Designing a minibinder for a cupin domain-containing protein from Gaiella sp.

Target sequence: MSYKALDADEMNVTWGTFRMVRHELGGTAFGLNQIDFPPYKVGPEHDEMQSGQEEIYYCISGSGTLTIDGDPVELRPGRYILVSPDAKRHPEAGEDGMSFICAGGVPGGVYEPWVPPEE

Starting binder, 90 residues: GLTPSQQEAYEELQALAKAGDAYGFGNRLFEFEVENPEDFHSLMDDPEAQRLLARAWHAIQNERPQAAMEPQRQFLLRFVAHILERRARD

This is the structural model for those sequences.
């Protein structure tokens, strides 16, 4: 099979917010999640040092802020933000909520998706 | 004490943790947060609660559900303690 296509509303929503897009499509080369926040939702601050991944954030709809090492950077449709693994970041949705994508991969490396244990 | 609805939620979450169902536990915990928004919001001022939630969310974002179990359990304990503390002040 040469491709697989799914609309967002055909994907499972985990923990009320996450669509694990790479998993739903069966990709293996990089991470990709869609995250949907209701208005004013604040995501927890974290870095990507354990994974070693750099990430690109892109806002699909709505708007909000990605605070990176304490610097508030607007997330809105049409804006792409690259974040290094060591930066502390957290997203916050604005008054209309925010739907955004986070794509990730290890610089110079091969993406290794989680594989469930065989028993 | 917890309301009957909150007690039922806590018992369901404990059962999901015993079963090792990290996705189910997180889904039910999200519902508990939605049901108790003021308590959840005020708890998020606690750096340890933020760290625990971040570890759990990060594990799920990277499709490592078993790594989410312990931080989720710890977060639940802090959430319930926080609810009880606020109700005692009222």
């Amino acid at each position: 099979m040469s491709y697989k296509a799914l609309d967002a509303d055909e994907m499972n929503v985990t923990w009320g917010t996450f669509r694990m897009v790479r998993h739903e499509l069966g990709g293996t080369a990089f991470g990709l999640n869609q995250i949907d926040f209701p208005p004013y939702k604040v995501g927890p601050e974290h870095d990507e040092m354990q994974s070693g991944q750099e990430e690109i954030y892109y806002c699909i709809s709505g708007s909000g802020t990605l605070t990176i090492d304490g610097d508030p950077v607007e997330l809105r449709p049409g804006r792409y933000i690259l974040v290094s693994p060591d930066a502390k970041r957290h997203p916050e949705a604005g008054e209309d909520g925010m739907s955004f994508i986070c794509a990730g991969g290890v610089p110079g490396g091969v993406y290794e998706p989680w594989v469930p244990p065989e028993e | 004490g917890l309301t009957p609805s909150q007690q039922e939620a806590y018992e369901e979450l404990q059962a999901l943790a015993k079963a090792g169902d990290a996705y189910g536990f997180g889904n039910r915990l999200f519902e508990f947060e939605v049901e108790n928004p003021e308590d959840f919001h005020s708890l998020m001022d606690d750096p340890e609660a933020q760290r625990l939630l971040a570890r759990a969310w990060h594990a799920i974002q990277n499709e490592r559900p078993q790594a989410a179990m312990e931080p989720q359990r710890q977060f639940l304990l802090r959430f319930v303690a926080h609810i009880l503390e606020r109700r005692a002040r009222d």

The site combines target strands bearing Phe18, Met20 and Phe37, loops bearing Trp15, Pro44 and Trp114, and a helix bearing Arg22. The starting binder meets it mainly through helices 2 and 4 and the loop after helix 4. All structures and binding outcomes here come from computation, not measurement. Every substitution is in the binder, and each round modifies the best design so far.

Round 1. Problem: Would you keep the A56Q, R64Y variant or drop it? Solution: Drop it; predicted binding suffers greatly. Binder Ala56 rests against target Trp15, and binder Arg64 against target Trp114. The variant cannot be placed reliably. Glutamine may crowd the space alanine fills, but either substitution could be responsible.

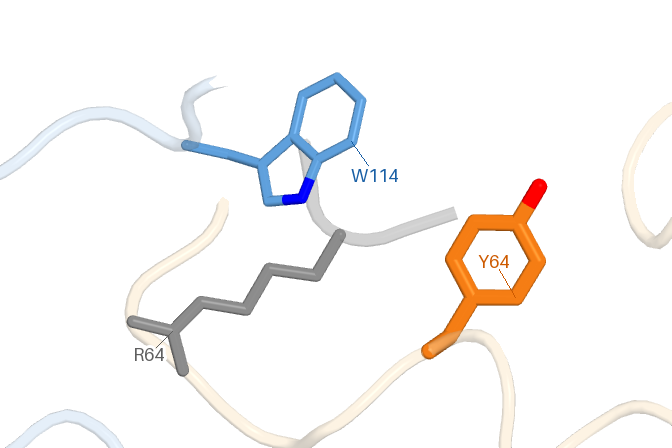
R64Y beside target Trp114, overlaid on the earlier design's pose, with the old side chain gray, the new one orange and target residues blue. The close-ups each come from a single predicted structure, whose polar contacts are dashed; only those that persist from model to model count as bonds in the text.

Round 2. Problem: Would the F30H, H58I variant bind less well than the best design so far? Solution: No, it is predicted to bind better, and both substitutions carry forward. Like phenylalanine, binder His30 lies against target Trp15 and Gly16, but it also reaches Pro38 and hydrogen-bonds to Lys41 and the Trp15 backbone. Binder position 58 trades its hydrogen bond to target Glu48 for contact with His46. A flat ring with polar atoms plausibly suits position 30, though the credit is shared.

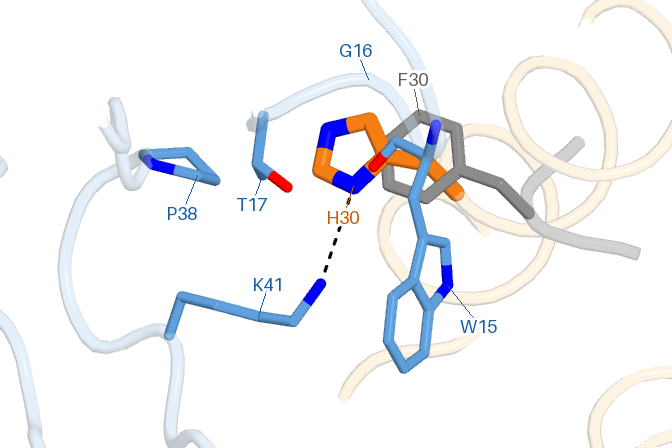
F30H with target Trp15, Gly16, Pro38 and Lys41.

Round 3. Problem: Is complex formation favoured or disfavoured by E63Q with Q72K? Solution: Disfavoured, the prediction says, so neither stays. Neutral binder Gln63 still touches target Met20 and Arg22, but exchanges the Arg22 salt bridge and Tyr111 hydrogen bond for a bond to the His23 backbone. Binder Lys72 settles closer to target Trp15, while binder His30 loses target Pro38 and Lys41. The gains apparently fail to cover the losses.

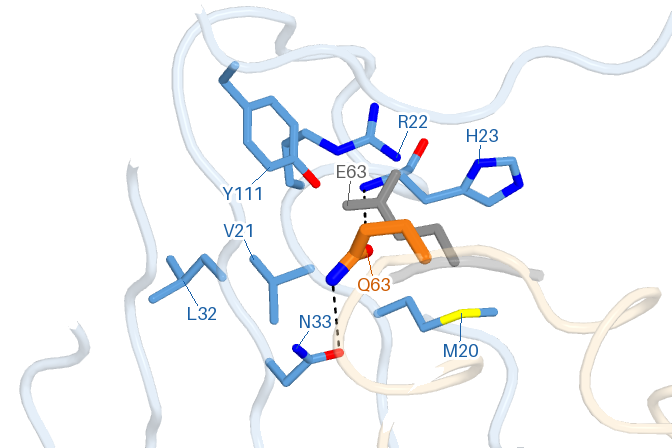
E63Q with target Met20, Arg22, His23 and Tyr111.

Round 4. Problem: True or false: Q61D with E63P changes binding very little. Solution: False; predicted binding deteriorates sharply, and the pair is discarded. Binder Gln61 hydrogen-bonds to target Glu55 and, through its backbone, Asn33. The variant has no dependable pose. Aspartate might repel target Glu55, while proline cannot reproduce binder Glu63's polar bonds and may distort the loop.

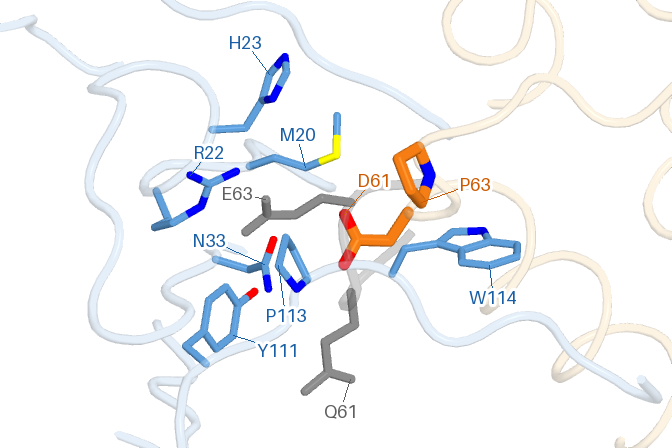
Q61D and E63P, overlaid on the earlier design's pose, with target Met20, Arg22, Asn33 and Tyr111.

Round 5. Problem: Assess whether the Y23H, F40Y variant is likely to gain or lose affinity. Solution: It is predicted to gain, and becomes the best design so far. Binder Tyr40 keeps phenylalanine's contact with target Lys41 and adds a hydrogen bond to the Val42 backbone, presumably through its hydroxyl. Binder His23 only grazes target Val13 and Thr14 and leaves Met20, and binder His30 loses its hydrogen bonds. The new bond at position 40 may help, but neither substitution is tested alone.

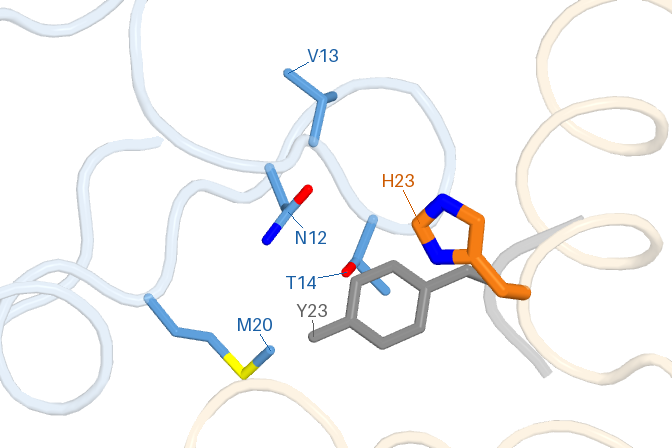
Y23H with target Val13, Thr14 and Met20.

Round 6. Problem: Is P37R with I60V something I'd regret ordering, binding-wise? Solution: No, it improves predicted binding, and both are retained. Binder Pro37 has no lasting target contact, whereas the long Arg37 reaches target Tyr40. The smaller binder Val60 keeps target Thr14 and Phe18, but both it and binder Trp57 lose touch with target Trp15. Extending the interface may outweigh that loss.

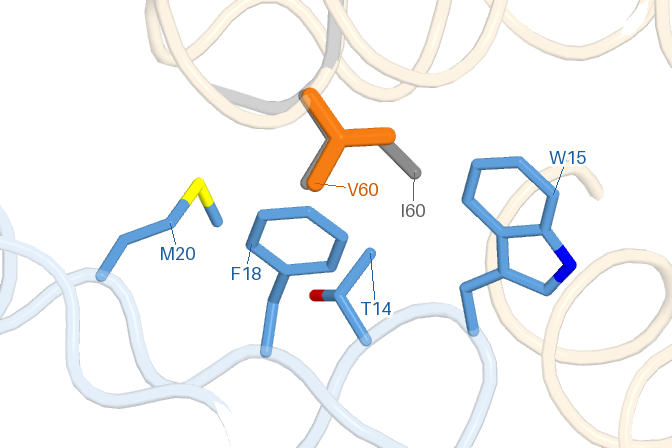
I60V with target Thr14, Trp15 and Phe18.

Round 7. Problem: Would you keep the A54S, Q66E variant or drop it? Solution: Either way; predicted binding hardly shifts, and the best design so far stands. Binder position 54 swaps contact with target Pro44 for a hydrogen bond to the Glu45 backbone, seemingly an even trade between small side chains. Binder position 66 makes no persistent contact in either form.

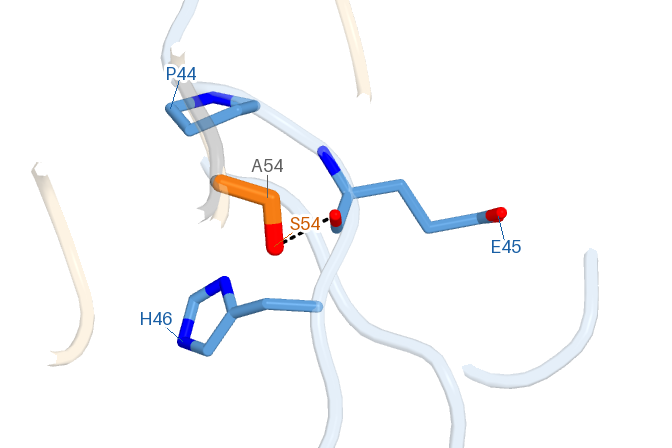
A54S with target Pro44, Glu45 and His46.

Round 8. Problem: Would the L53P, E63Q variant bind less well than the best design so far? Solution: Yes, much less well in the model, so it is set aside. Binder Leu53 spans target Trp15 and Pro44; proline retains only Pro44 and may disturb helix 4. Binder Gln63 loses target Arg22 and Tyr111. Both variants containing E63Q fall back, but neither isolates it.

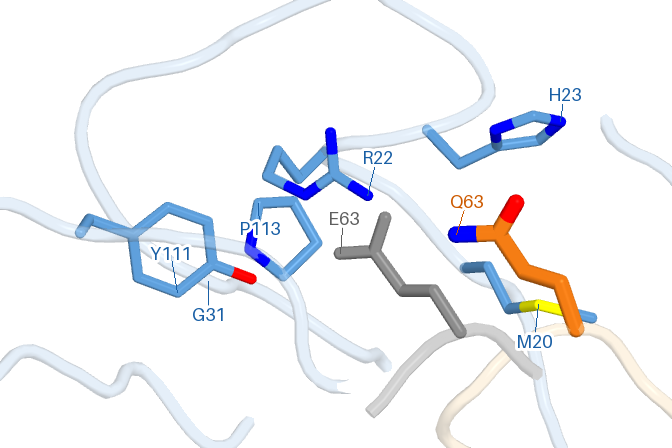
E63Q with target Met20, Arg22, His23 and Tyr111.

Round 9. Problem: Is complex formation favoured or disfavoured by W57Y with E63L? Solution: Strongly disfavoured in the prediction, and both are dropped. Binder Trp57 nestles among target Phe18, Phe37, Pro44, His46 and Pro91, hydrogen-bonding to His46. No trustworthy arrangement emerges for the variant. Tyrosine may fill this largely nonpolar pocket poorly, and leucine offers none of binder Glu63's polar bonds.

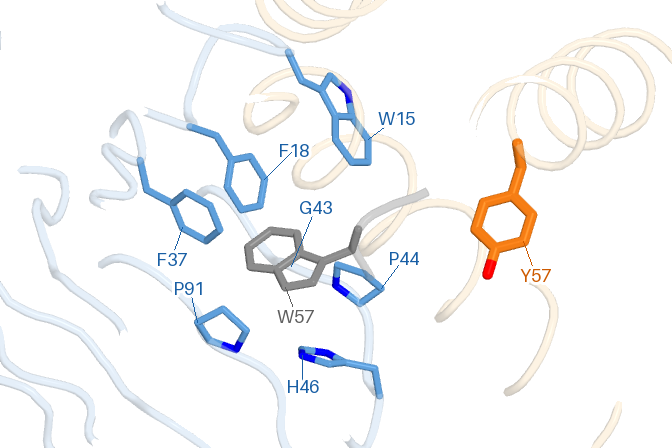
W57Y, overlaid on the earlier design's pose, with target Phe18, Phe37, Pro44, His46 and Pro91.

Round 10. Problem: True or false: N62Q with E63Y changes binding very little. Solution: True, as computed, and neither is adopted. Binder Gln62 gives up asparagine's bonds to target Gln53 and Trp114, merely brushing Glu48 and Ser51. Binder Tyr63 loses the salt bridge and the bond to target Tyr111, but lies against Met20, Arg22 and His23 and bonds to the Leu32 backbone. Binder Val60 gains target Met20, and binder Gln61 bonds to target Glu48. These gains may compensate, so the salt bridge appears replaceable.

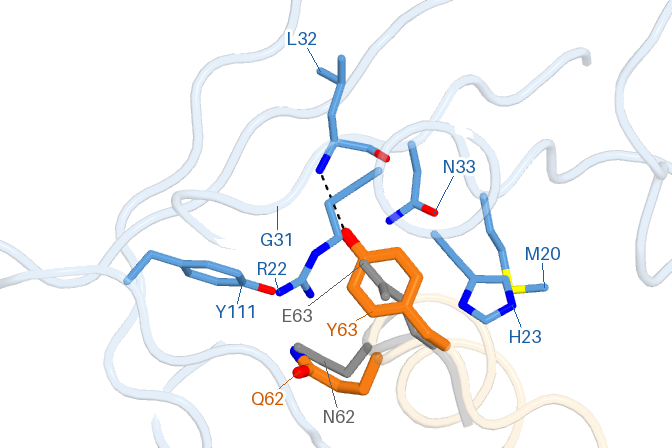
E63Y and N62Q with target Met20, Arg22, His23 and Leu32.

Round 11. Problem: Assess whether the H41D, A54I variant is likely to gain or lose affinity. Solution: It is expected to lose a great deal, and is rejected. Binder His41 touches target Tyr40 and bonds to its backbone, while binder Ala54 sits against target Pro44. The variant's placement is uncertain. Aspartate lacks histidine's ring, and isoleucine may be too bulky where serine was tolerated.

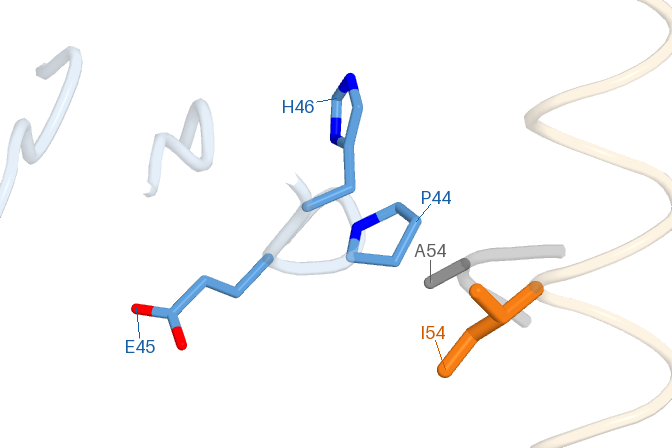
A54I with target Pro44, Glu45 and His46.

Round 12. Problem: Is Q50R with W57M something I'd regret ordering, binding-wise? Solution: Probably; predicted binding gets much worse, so neither stays. Binder Gln50 hydrogen-bonds to the backbone of target Glu45, and binder Trp57 occupies the pocket by target Phe18. No credible complex is found for the variant. Methionine lacks tryptophan's broad ring and hydrogen-bond donor, a plausible cost, though arginine may contribute.

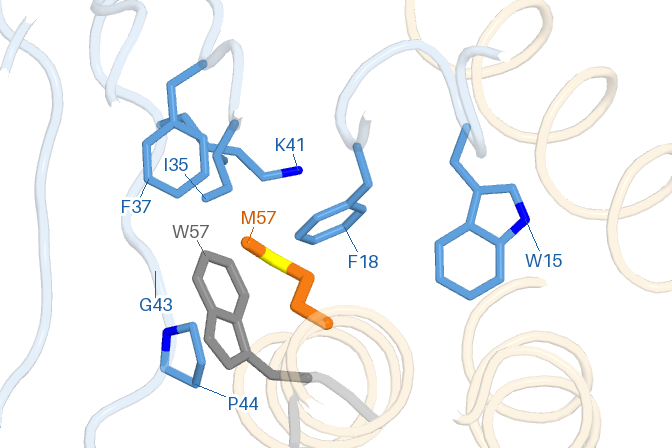
W57M with target Phe18, Phe37 and Pro44.

Round 13. Problem: Would you keep the E33I, Y40M variant or drop it? Solution: Drop it; modelled binding suffers badly. Binder Glu33 hydrogen-bonds to target Trp15 and forms a salt bridge with Lys41, and binder Tyr40 engages target Lys41 and Val42. Neither nonpolar replacement holds a contact, and binder Asn27 loses bonds to the target's Val13 and Gly16 backbone. This patch seems to favor polar partners.

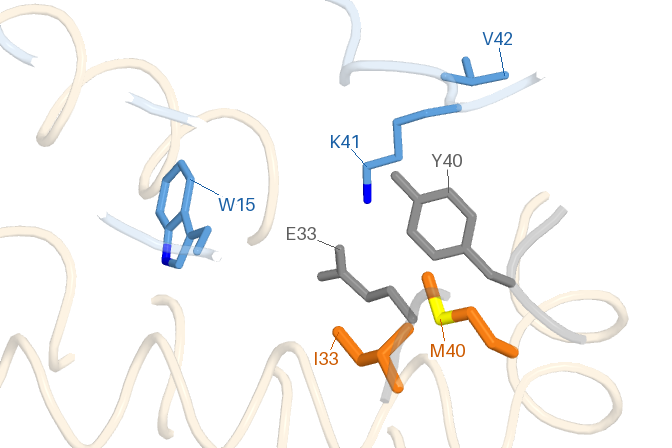
Y40M and E33I with target Trp15, Lys41 and Val42.

Round 14. Problem: Would the E63R, R64K variant bind less well than the best design so far? Solution: Yes, far less well by prediction, and it is discarded. Binder Arg63 trades target Met20, Arg22 and Tyr111 for His23, perhaps repelled by Arg22. Binder Arg64 lies along target Trp114 and Pro116 and bonds to the Trp114 backbone; lysine keeps none of this. Arginine's flat tip may matter more there than charge alone.

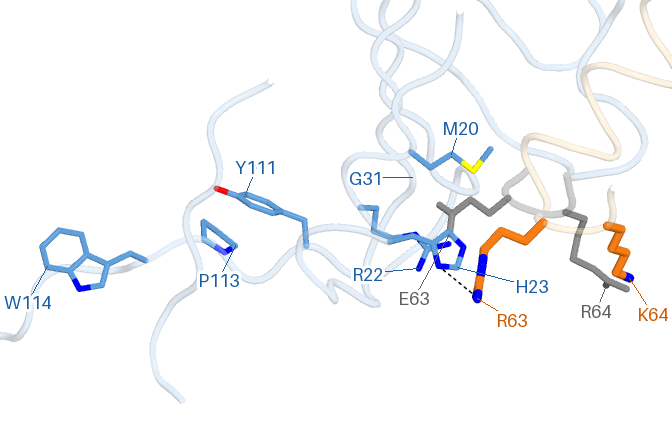
E63R and R64K with target Arg22, His23, Tyr111 and Trp114.

Round 15. Problem: Is complex formation favoured or disfavoured by Y40H with N62K? Solution: Heavily disfavoured in the model, so both are dropped. Binder Lys62 gains salt bridges to target Glu48 and Glu55 but leaves Trp114. Binder His40 only skims target Lys41 and loses the Val42 bond, while binder Arg37 and His41 detach from target Tyr40. Since round 10 tolerates leaving Trp114, the losses around binder position 40 are the likelier cause.

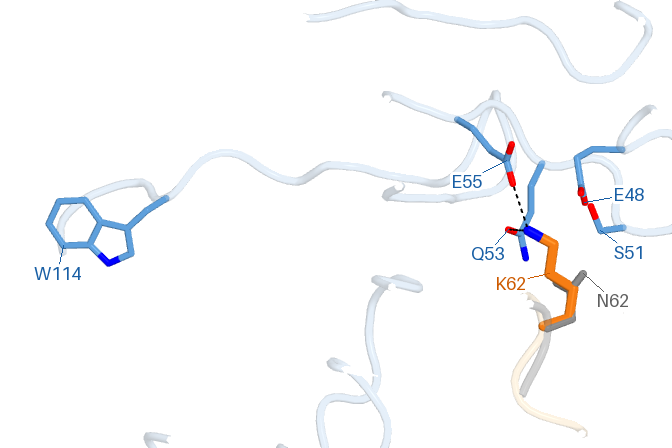
N62K with target Glu48, Gln53, Glu55 and Trp114.

Round 16. Problem: True or false: A54M with Q72I changes binding very little. Solution: False; computed binding deteriorates severely, and the pair is rejected. Binder Ala54 touches target Pro44, and binder Gln72 touches target Trp15. The variant yields no reliable pose. Alongside the serine and isoleucine results, this suggests little room at position 54, although Q72I may share the blame.

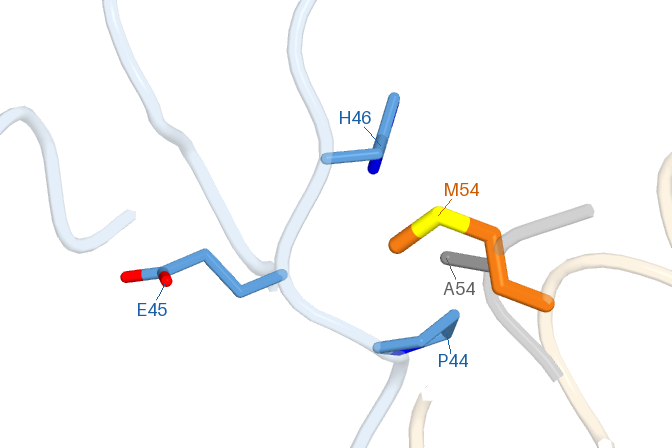
A54M, overlaid on the earlier design's pose, with target Pro44, Glu45 and His46.

Round 17. Problem: Assess whether the E33K, P65Q variant is likely to gain or lose affinity. Solution: It is predicted to lose heavily, and is not kept. Binder Glu33 pairs with target Lys41, and binder Pro65 rests on target Met20. The variant cannot be positioned with confidence. Reversing the charge probably turns attraction into repulsion, and losing proline may alter the start of helix 5.

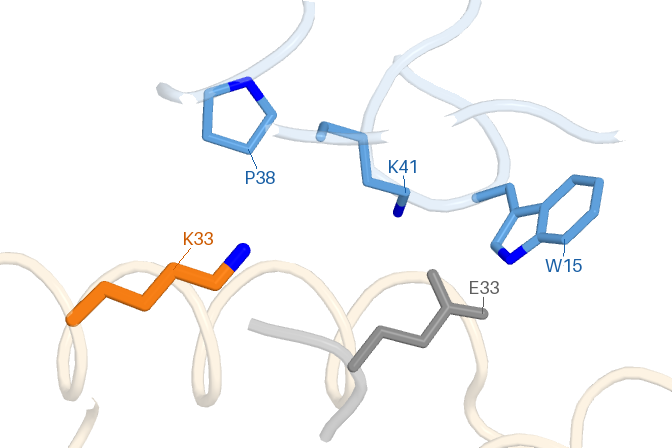
E33K, overlaid on the earlier design's pose, with target Trp15, Pro38 and Lys41.

Round 18. Problem: Is H23Y with E63D something I'd regret ordering, binding-wise? Solution: Probably; predicted binding gets worse, so neither stays. Binder Tyr23 restores closer contact with target Val13 and Thr14. The shorter binder Asp63 preserves the salt bridge to target Arg22 and touches His23, but loses Met20 and Tyr111; binder Asn62 also loses target Gln53. Reach may matter as well as charge, though the two substitutions cannot be separated.

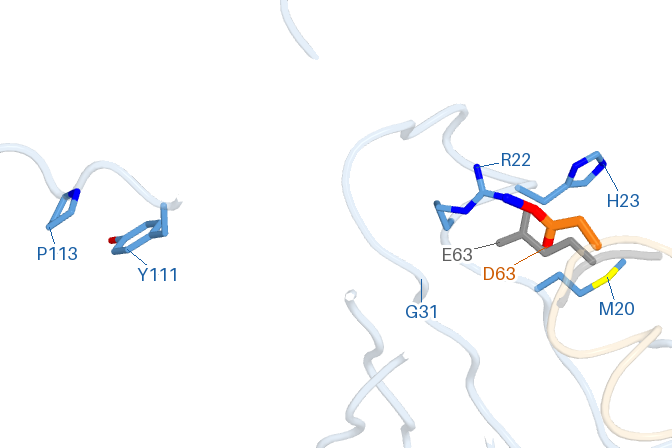
E63D with target Met20, Arg22, His23 and Tyr111.

The overall best is the round 6 design, carrying Y23H, F30H, P37R, F40Y, H58I and I60V. It is predicted to bind far better than the starting binder, with a confidently modelled interface.

Final sequence: GLTPSQQEAYEELQALAKAGDAHGFGNRLHEFEVENREDYHSLMDDPEAQRLLARAWIAVQNERPQAAMEPQRQFLLRFVAHILERRARD

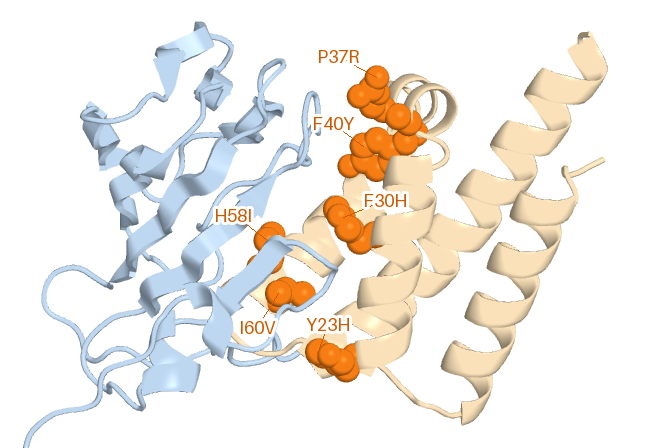
The whole final complex, with the target pale blue, the binder pale orange and side chains that differ from the start as orange spheres.

What does this target want? With the caution that substitutions come in pairs, the predictions favor a nonpolar centre on binder helix 4: tryptophan at 57 for the target's Phe18, Phe37 and Pro44 pocket, aliphatic side chains at 53, 58 and 60, and small ones at 54 and 56. Along the target's Trp15 and Lys41 loops, they favor binder Asn27, His30, Glu33, Arg37, Tyr40 and His41, which mix close contact with hydrogen bonding. Beyond the centre, they favor binder Gln61 by target Glu55, binder Arg64 by target Trp114, and a binder residue at 63 that spans target Met20 and Arg22, either glutamate or, alongside Gln62, tyrosine. They argue against bulk at binder position 54, smaller replacements for Trp57 or Tyr40, proline at 53 or 63, and positive charge at 33 or 63, facing target Lys41 and Arg22.